Researcher: The target is an Actinomycetota protein containing a transcription regulator PadR N-terminal domain: MRLTLQVQLTLRAMLDELDRELYGLELVEATGLPPGTIYPIMARLESAGWVSSRWEEIGQEAKGRPRRRYYRLCSGGIVQARAALASSDARRQARARGPIGDVLPGATG

The starting nanobody, numbered sequentially along its chain, is: QVQLVESGGGLVQAGGSLRLSCAASGSPISSYNTGWYRQAPGKQRELVAAILRSGETIYADSVKGRFTLSRDNAKNTVYLQMNSLKPEDTAVYYCNVWRGSDYWGQGTQVTVSS

The two are predicted to dock like this:
């Protein structure tokens, strides 16, 4: 899966919160991306099998705010996201440095 | 700021074992998720295994059942035990930690001869 910058920002936010589920507004806040960008990204990631989601369970008397949809990375999604982010960074570094590309210890990106 | 130093690479015969170490300094390694990556000549870098802050481990399909991650918080070190090594495991192995930022080691060469 090719990663745009917006997808990369979203994946990094999720990779920092692996011990809990996140809902759309939390992803908006963490990434600075609007809901119109976040929700299509989440749909693509779920279709690719990297993310799973569930709807908040609401009792028979739903009160207050709208139902939240919670997202998390699957184990396979973590493997794929880390590989794709590493490949993207390595490709950018290799293009900038030529054939003797450097490894990224503390370098930009 | 975290610095990572990999060690334990070398030359080994197919079917053999190696144990890689990723020693961290500057911060507790338990504060990060830790991953081992590998890159063979002419290939893209791939995630081999990860140990999360929670202690949960994740493995690429190509290494499941052969590689085992562990973390020793007292030594500030993550280990990758590699068993039943194959020539296709030949690569430079890199340690990485992430939480907000990524930090990488310099890599250690693993060569598996047939």
């Amino acid at each position: 899966m090719r990663l745009t910058l917006q997808v990369q920002l979203t994946l990094r936010a999720m990779l920092d919160e692996l011990d809990r589920e996140l809902y759309g507004l939390e992803l908006v806040e963490a990434t600075g991306l609007p809901p119109g960008t976040i929700y299509p990204i989440m749909a693509r990631l779920e279709s690719a099998g990297w993310v799973s989601s569930r709807w908040e369970e609401i009792g028979q008397e739903a009160k207050g705010r709208p139902r939240r949809r919670y997202y998390r990375l699957c184990s396979g999604g973590i493997v794929q996201a880390r590989a794709a982010l590493a490949s993207s960074d390595a490709r950018r570094q290799a293009r900038a440095r030529g054939p003797i590309g450097d490894v990224l210890p503390g370098a930009t990106g | 700021q975290v610095q990572l130093v990999e060690s334990g690479g070398g030359l080994v015969q197919a079917g053999g074992s190696l144990r890689l170490s990723c020693a961290a300094s500057g911060s507790p390694i338990s504060s990060y998720n830790t991953g081992w990556y590998r890159q063979a000549p002419g290939k893209q870098r791939e995630l081999v295994a990860a140990i999360l802050r929670s202690g949960e481990t994740i493995y690429a399909d190509s290494v499941k059942g052969r590689f085992t991650l562990s973390r020793d918080n007292a030594k500030n070190t993550v280990y990758l035990q590699m068993n039943s090594l194959k020539p296709e495991d030949t690569a430079v192995y890199y340690c990485n930690v992430w939480r907000g930022s990524d930090y990488w080691g310099q890599g250690t060469q693993v060569t598996v001869s047939s």

Modeller: Every structure here, and every gain, loss or tie in binding, is computed rather than measured.

Researcher: Is G100→Y, in the binder's CDR3, predicted to impair binding?

Modeller: No, predicted binding improves. Glycine offers only a backbone hydrogen bond to target D16. Tyrosine keeps that bond, rests against D16 and E17, and hydrogen-bonds to E17. The pose shifts too, but a ring with a polar tip plausibly suits this acidic patch. This design becomes the incumbent.

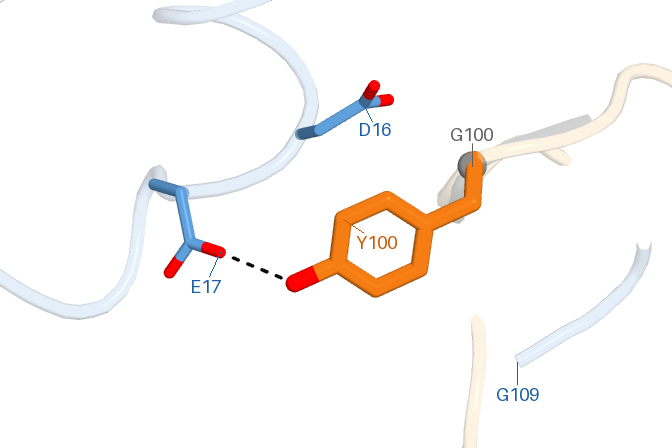
G100→Y near target D16, E17 and G109, with the old binder laid onto the new pose; the old side chain is gray, the new one orange and target residues blue. Throughout, dashed lines are the polar contacts of just the one model drawn; only those that persist from model to model count as bonds in the text.

Researcher: Is R99→Y, next door, likely to be harmful?

Modeller: No, it is likely beneficial. The arginine only grazes target D16 and E17, despite their opposite charge, whereas tyrosine lies against D16. Close contact seems to be worth more than a loosely placed charge. The incumbent now has both tyrosines.

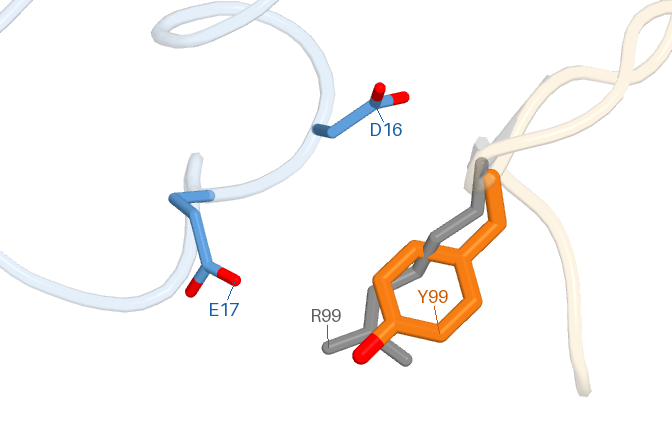
R99→Y with target D16 and E17.

Researcher: Is Y99→I worth pursuing?

Modeller: No, it is predicted to bind far worse. Isoleucine hardly reaches target D16, binder Y100 loses its hydrogen bond to target E17, and binder D102 comes near the like charge of target D89. A short, branched side chain may support this loop less well than a flat ring. Y99 stays.

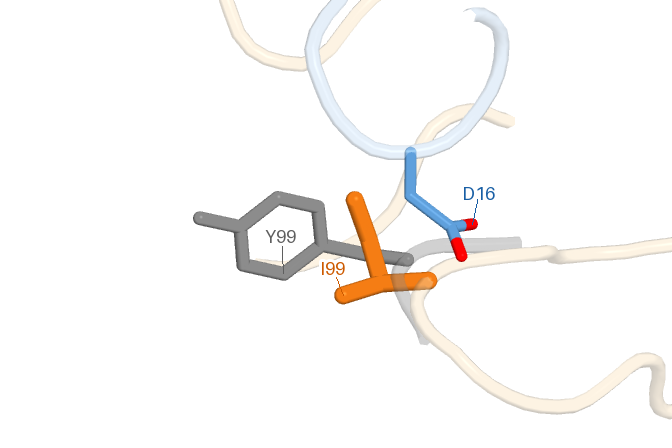
Y99→I with target D16.

Researcher: Does the reversion Y100→G retain less predicted affinity than the incumbent?

Modeller: Yes, much less. The backbone bond to target D16 survives, but the side-chain contact with D16 and the bond to E17 go. Elsewhere, binder R53 loses its salt bridge to target D19, binder I58 leaves target S75, and binder D102 nears target D89. A new contact between binder Y37 and target A86 does not compensate. The tyrosine may help seat the whole binder, and it stays.

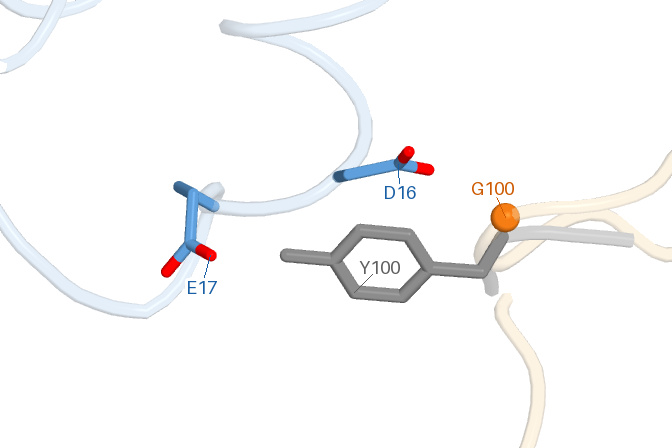
Y100→G with target D16 and E17.

Researcher: Does N33→W, in CDR1, impair binding in the model?

Modeller: Yes, severely. The asparagine sits at the edge of contact with target L15 and L18. Those leucines might seem inviting for tryptophan, but the variant has no reliable placement on the target. There may be too little room for it, so N33 remains.

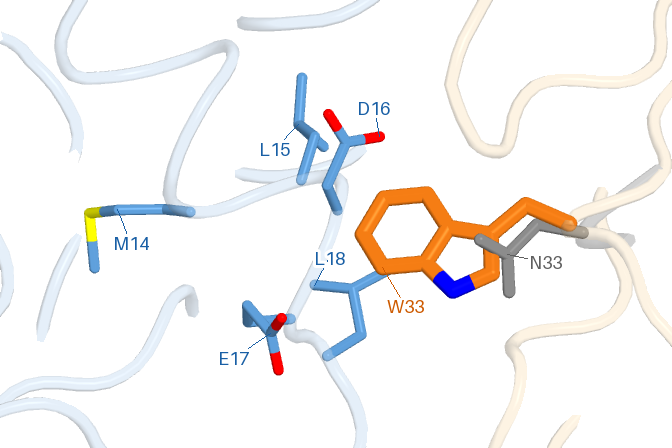
N33→W laid onto the earlier design's pose, with target M14, L15, D16, E17 and L18.

Researcher: Is Y99→W likely to hurt binding?

Modeller: No, it is likely neutral. Tryptophan trades tyrosine's contact against target D16 for a hydrogen bond to that residue's backbone. Both aromatics engage D16, while arginine and isoleucine only brush it, which may explain the pattern. The incumbent keeps Y99.

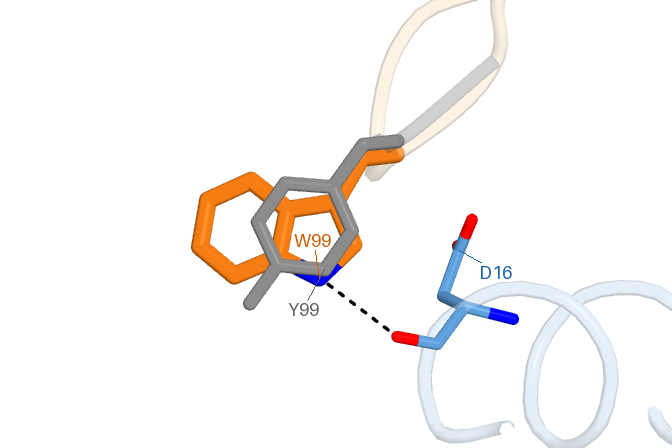
Y99→W with target D16.

Researcher: Is S101→D, also in CDR3, worth pursuing?

Modeller: No, its predicted binding is worse. Neither residue makes a lasting contact with the target, but neighbouring binder D102 loses its salt bridge to target R12. A second negative charge may disturb how the loop presents the first. The serine is kept.

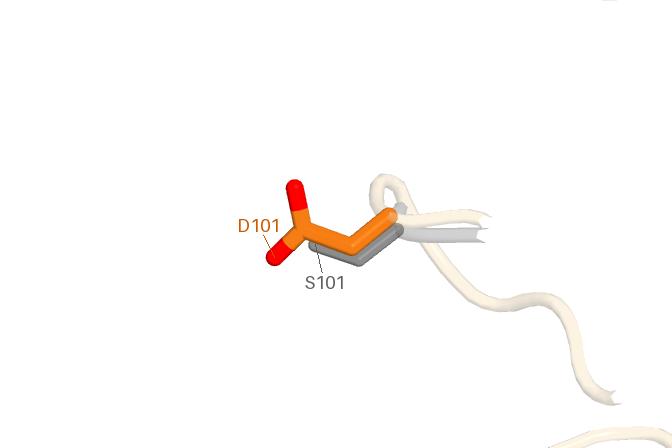
S101→D, with no target residue close enough to be drawn.

Researcher: Is N96→Y expected to retain less affinity than the incumbent?

Modeller: Yes, far less. The asparagine, at the base of CDR3, hydrogen-bonds to target R82, and with tyrosine the model cannot settle on a binding mode. Binder Y37, L47 and W98 also gather around that arginine, so a large ring probably crowds the site. The mutation is dropped.

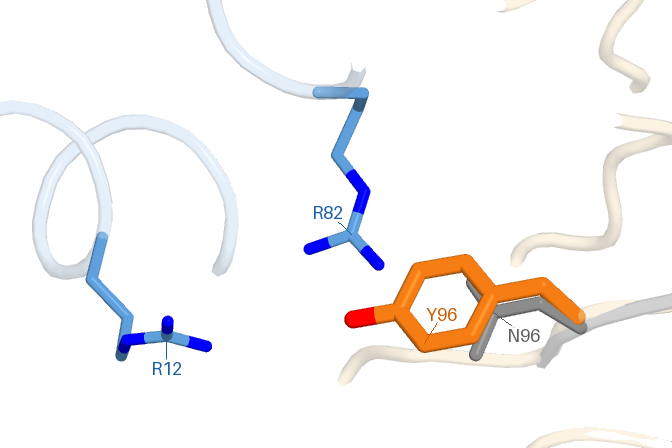
N96→Y laid onto the earlier design's pose, with target R12 and R82.

Researcher: Does W98→E, further along CDR3, impair predicted binding?

Modeller: Yes, greatly. Tryptophan lies against target L15, L18 and R82 and hydrogen-bonds to the L15 backbone. With glutamate the binder adopts a different pose, in which E98 touches target C74 and hydrogen-bonds to the side chain and backbone of S75. Glutamate can neither cover the leucines nor donate a hydrogen bond as the indole does, which probably costs it the original site. W98 stays.

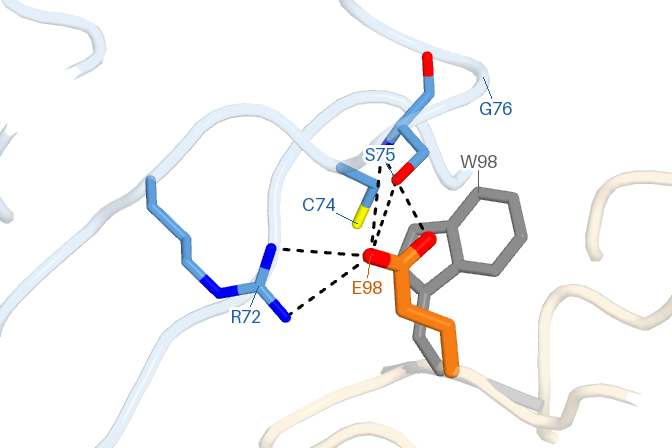
W98→E with target R72, C74, S75 and G76, the old binder laid onto the new pose.

Researcher: Is L52→F/E56→Q, in CDR2, likely to be harmful?

Modeller: Yes, likely very harmful. In the incumbent, L52 meets target L18 and E56 skims target S75. The double variant yields no trustworthy complex. Phenylalanine may be too bulky beside L18, but its effect cannot be separated from the loss of the glutamate's charge. Neither mutation is kept.

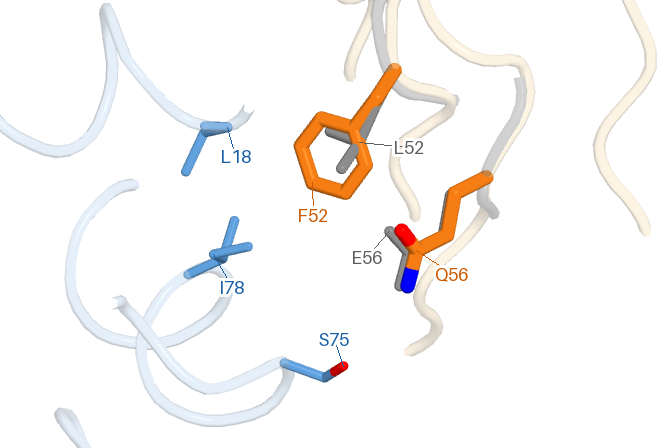
L52→F/E56→Q laid onto the earlier design's pose, with target L18, S75 and I78.

Researcher: Is W98→I worth pursuing?

Modeller: No, it is predicted to bind far worse, with no dependable pose. Isoleucine is hydrophobic, but it lacks the breadth to span target L15, L18 and R82, and its side chain cannot bond to the L15 backbone. Together with the glutamate result, this suggests that tryptophan's shape and donor group matter, so it is retained.

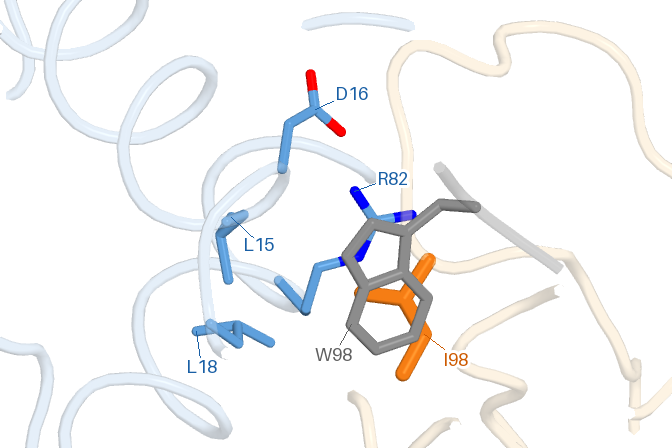
W98→I laid onto the earlier design's pose, with target L15, D16, L18 and R82.

Researcher: Does I58→V/N96→E retain less affinity than the incumbent in the model?

Modeller: No, it is predicted to hold more. In CDR2, valine keeps isoleucine's contacts with target S75 and I78 and adds V79. At binder position 96, the hydrogen bond to target R82 becomes a salt bridge, while binder D102 gives up its own bridge to R82. A slim acidic side chain plausibly fits where tyrosine does not, though neither mutation can take the credit alone. Both enter the incumbent.

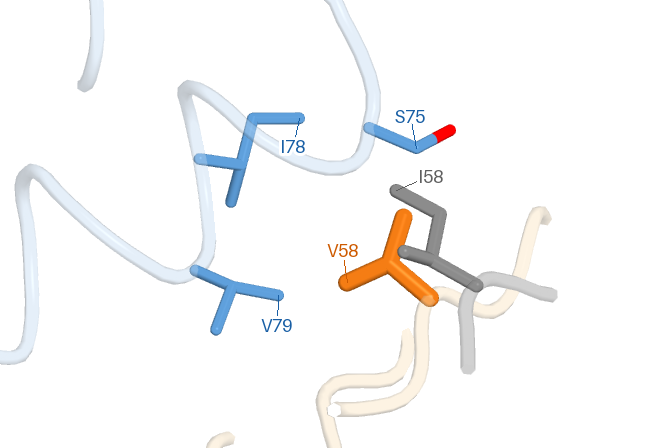
The I58→V mutation with target S75, I78 and V79.

Researcher: Is Y100→G/D102→E predicted to impair binding?

Modeller: Yes, by a wide margin. The longer glutamate forms salt bridges with both target R12 and R82, where aspartate reaches only R12. Glycine, however, keeps just the backbone bond to target D16, losing the ring contact there and the bond to E17. Since Y100→G alone is very costly in the earlier design, it is the likelier cause. The incumbent stands.

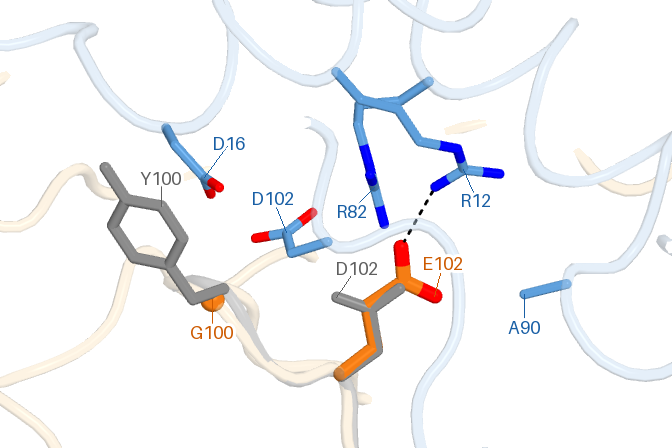
Y100→G/D102→E with target R12, D16, R82, A90 and the target's own D102, the old binder laid onto the new pose.

Researcher: Is L52→M/D102→E likely to harm binding?

Modeller: Yes, it is likely harmful. Methionine still meets target L18, and glutamate still pairs with target R12, although the pose shifts. These matching contacts do not explain the decline, and either mutation could be responsible. The binder keeps L52 and D102.

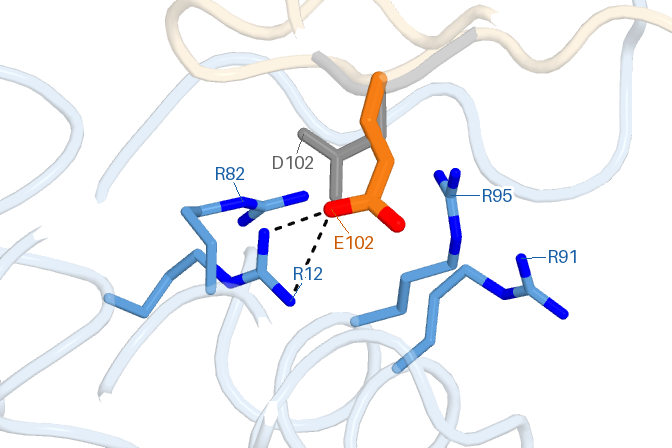
The D102→E mutation with target R12, R82, R91 and R95, the old binder laid onto the new pose.

Researcher: Is Y59→W, in CDR2, worth pursuing?

Modeller: Not for binding, which is predicted to be about the same. Both rings only brush target V79, so the larger one apparently finds nothing more to grip. Y59 remains.

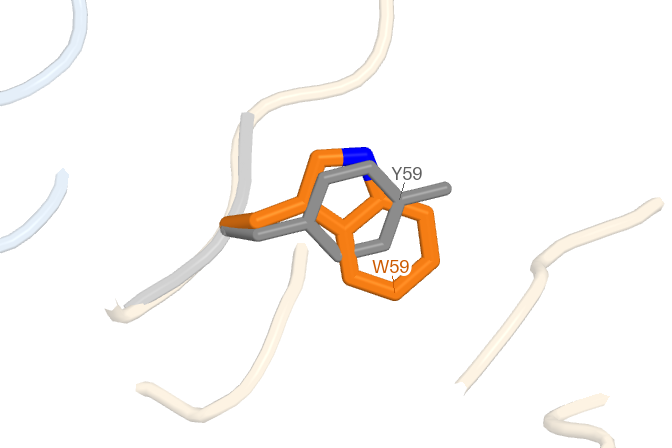
Y59→W, with no target residue close enough to be drawn.

Researcher: Does Y100→K retain less computed affinity than the incumbent?

Modeller: Yes, it retains less. Lysine preserves the backbone bond and side-chain contact with target D16, and replaces the hydrogen bond to E17 with a salt bridge. The loss is milder than with glycine, but the contacts alone do not account for it. Perhaps a rigid ring holds this patch better than a flexible charged chain. Y100 stays.

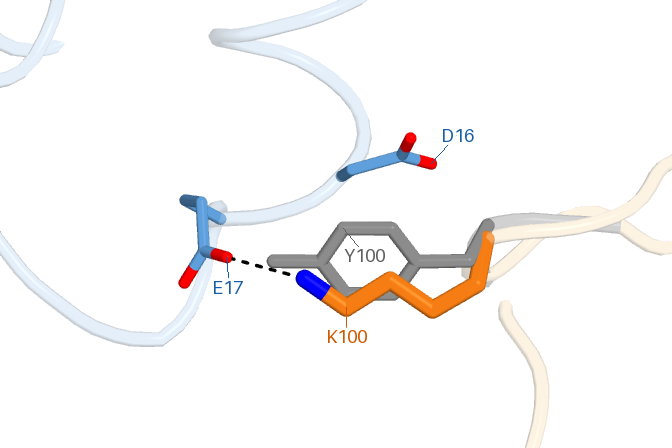
Y100→K with target D16 and E17.

Researcher: Does Y59→K impair predicted binding?

Modeller: No, predicted binding is essentially intact. Lysine, like tyrosine, makes only glancing contact with target V79. That such different side chains tie suggests the position contributes little, and the incumbent is unchanged.

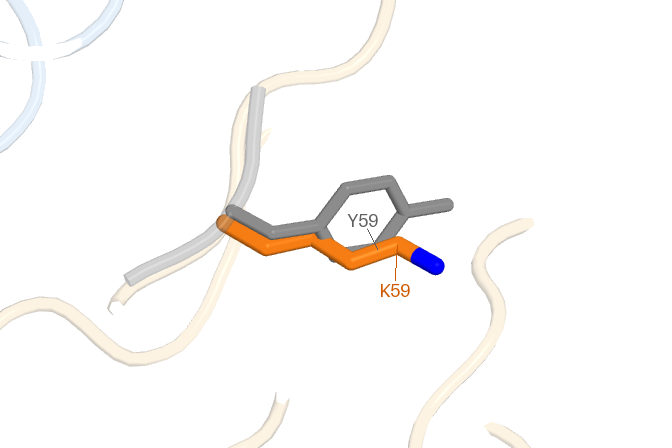
Y59→K, with no target residue close enough to be drawn.

Researcher: Which design is best overall?

Modeller: The one carrying I58→V/N96→E/R99→Y/G100→Y. It is predicted to bind far better than the start, although its modelled interface is only moderately confident. Its sequence is: QVQLVESGGGLVQAGGSLRLSCAASGSPISSYNTGWYRQAPGKQRELVAAILRSGETVYADSVKGRFTLSRDNAKNTVYLQMNSLKPEDTAVYYCEVWYYSDYWGQGTQVTVSS

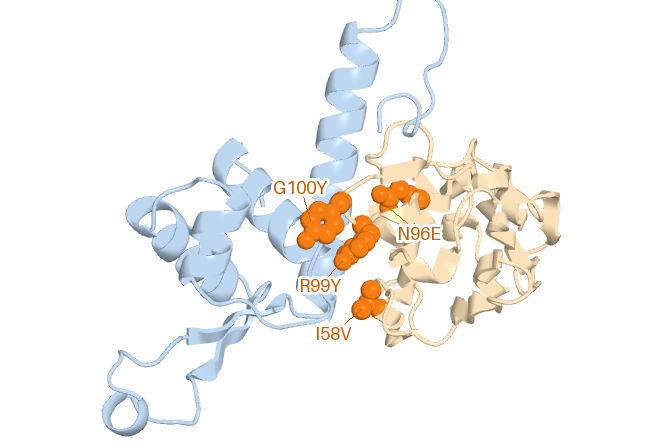
The whole final complex, with the target pale blue, the binder pale orange and the side chains that differ from the start as orange spheres.

Researcher: What does this target want from a binder?

Modeller: The predictions favor an interface built around binder W98, whose broad ring covers target L15, L18 and R82 and bonds to the L15 backbone. Beside it, the acidic D16 and E17 patch is best served by aromatics: tyrosine or tryptophan at binder position 99, and tyrosine at 100.

The target's arginines pair with well-placed acids, binder E96 with R82 and binder D102 with R12, while binder R53 pairs with target D19. Modest aliphatic side chains complete the fit, with binder L52 against target L18 and binder V58 against target S75, I78 and V79. The evidence for E96 and V58 comes only as a pair. From the framework, binder Y37 and L47 also help enclose target R82, while binder position 59 appears tolerant.

The predictions argue against replacing W98, putting large rings at binder positions 33 or 96, adding an acid at 101, or using isoleucine at 99 and glycine or lysine at 100. They also disfavor both double mutations involving L52. A new salt bridge is no guarantee of better predicted binding when it comes at the expense of a well-seated aromatic ring.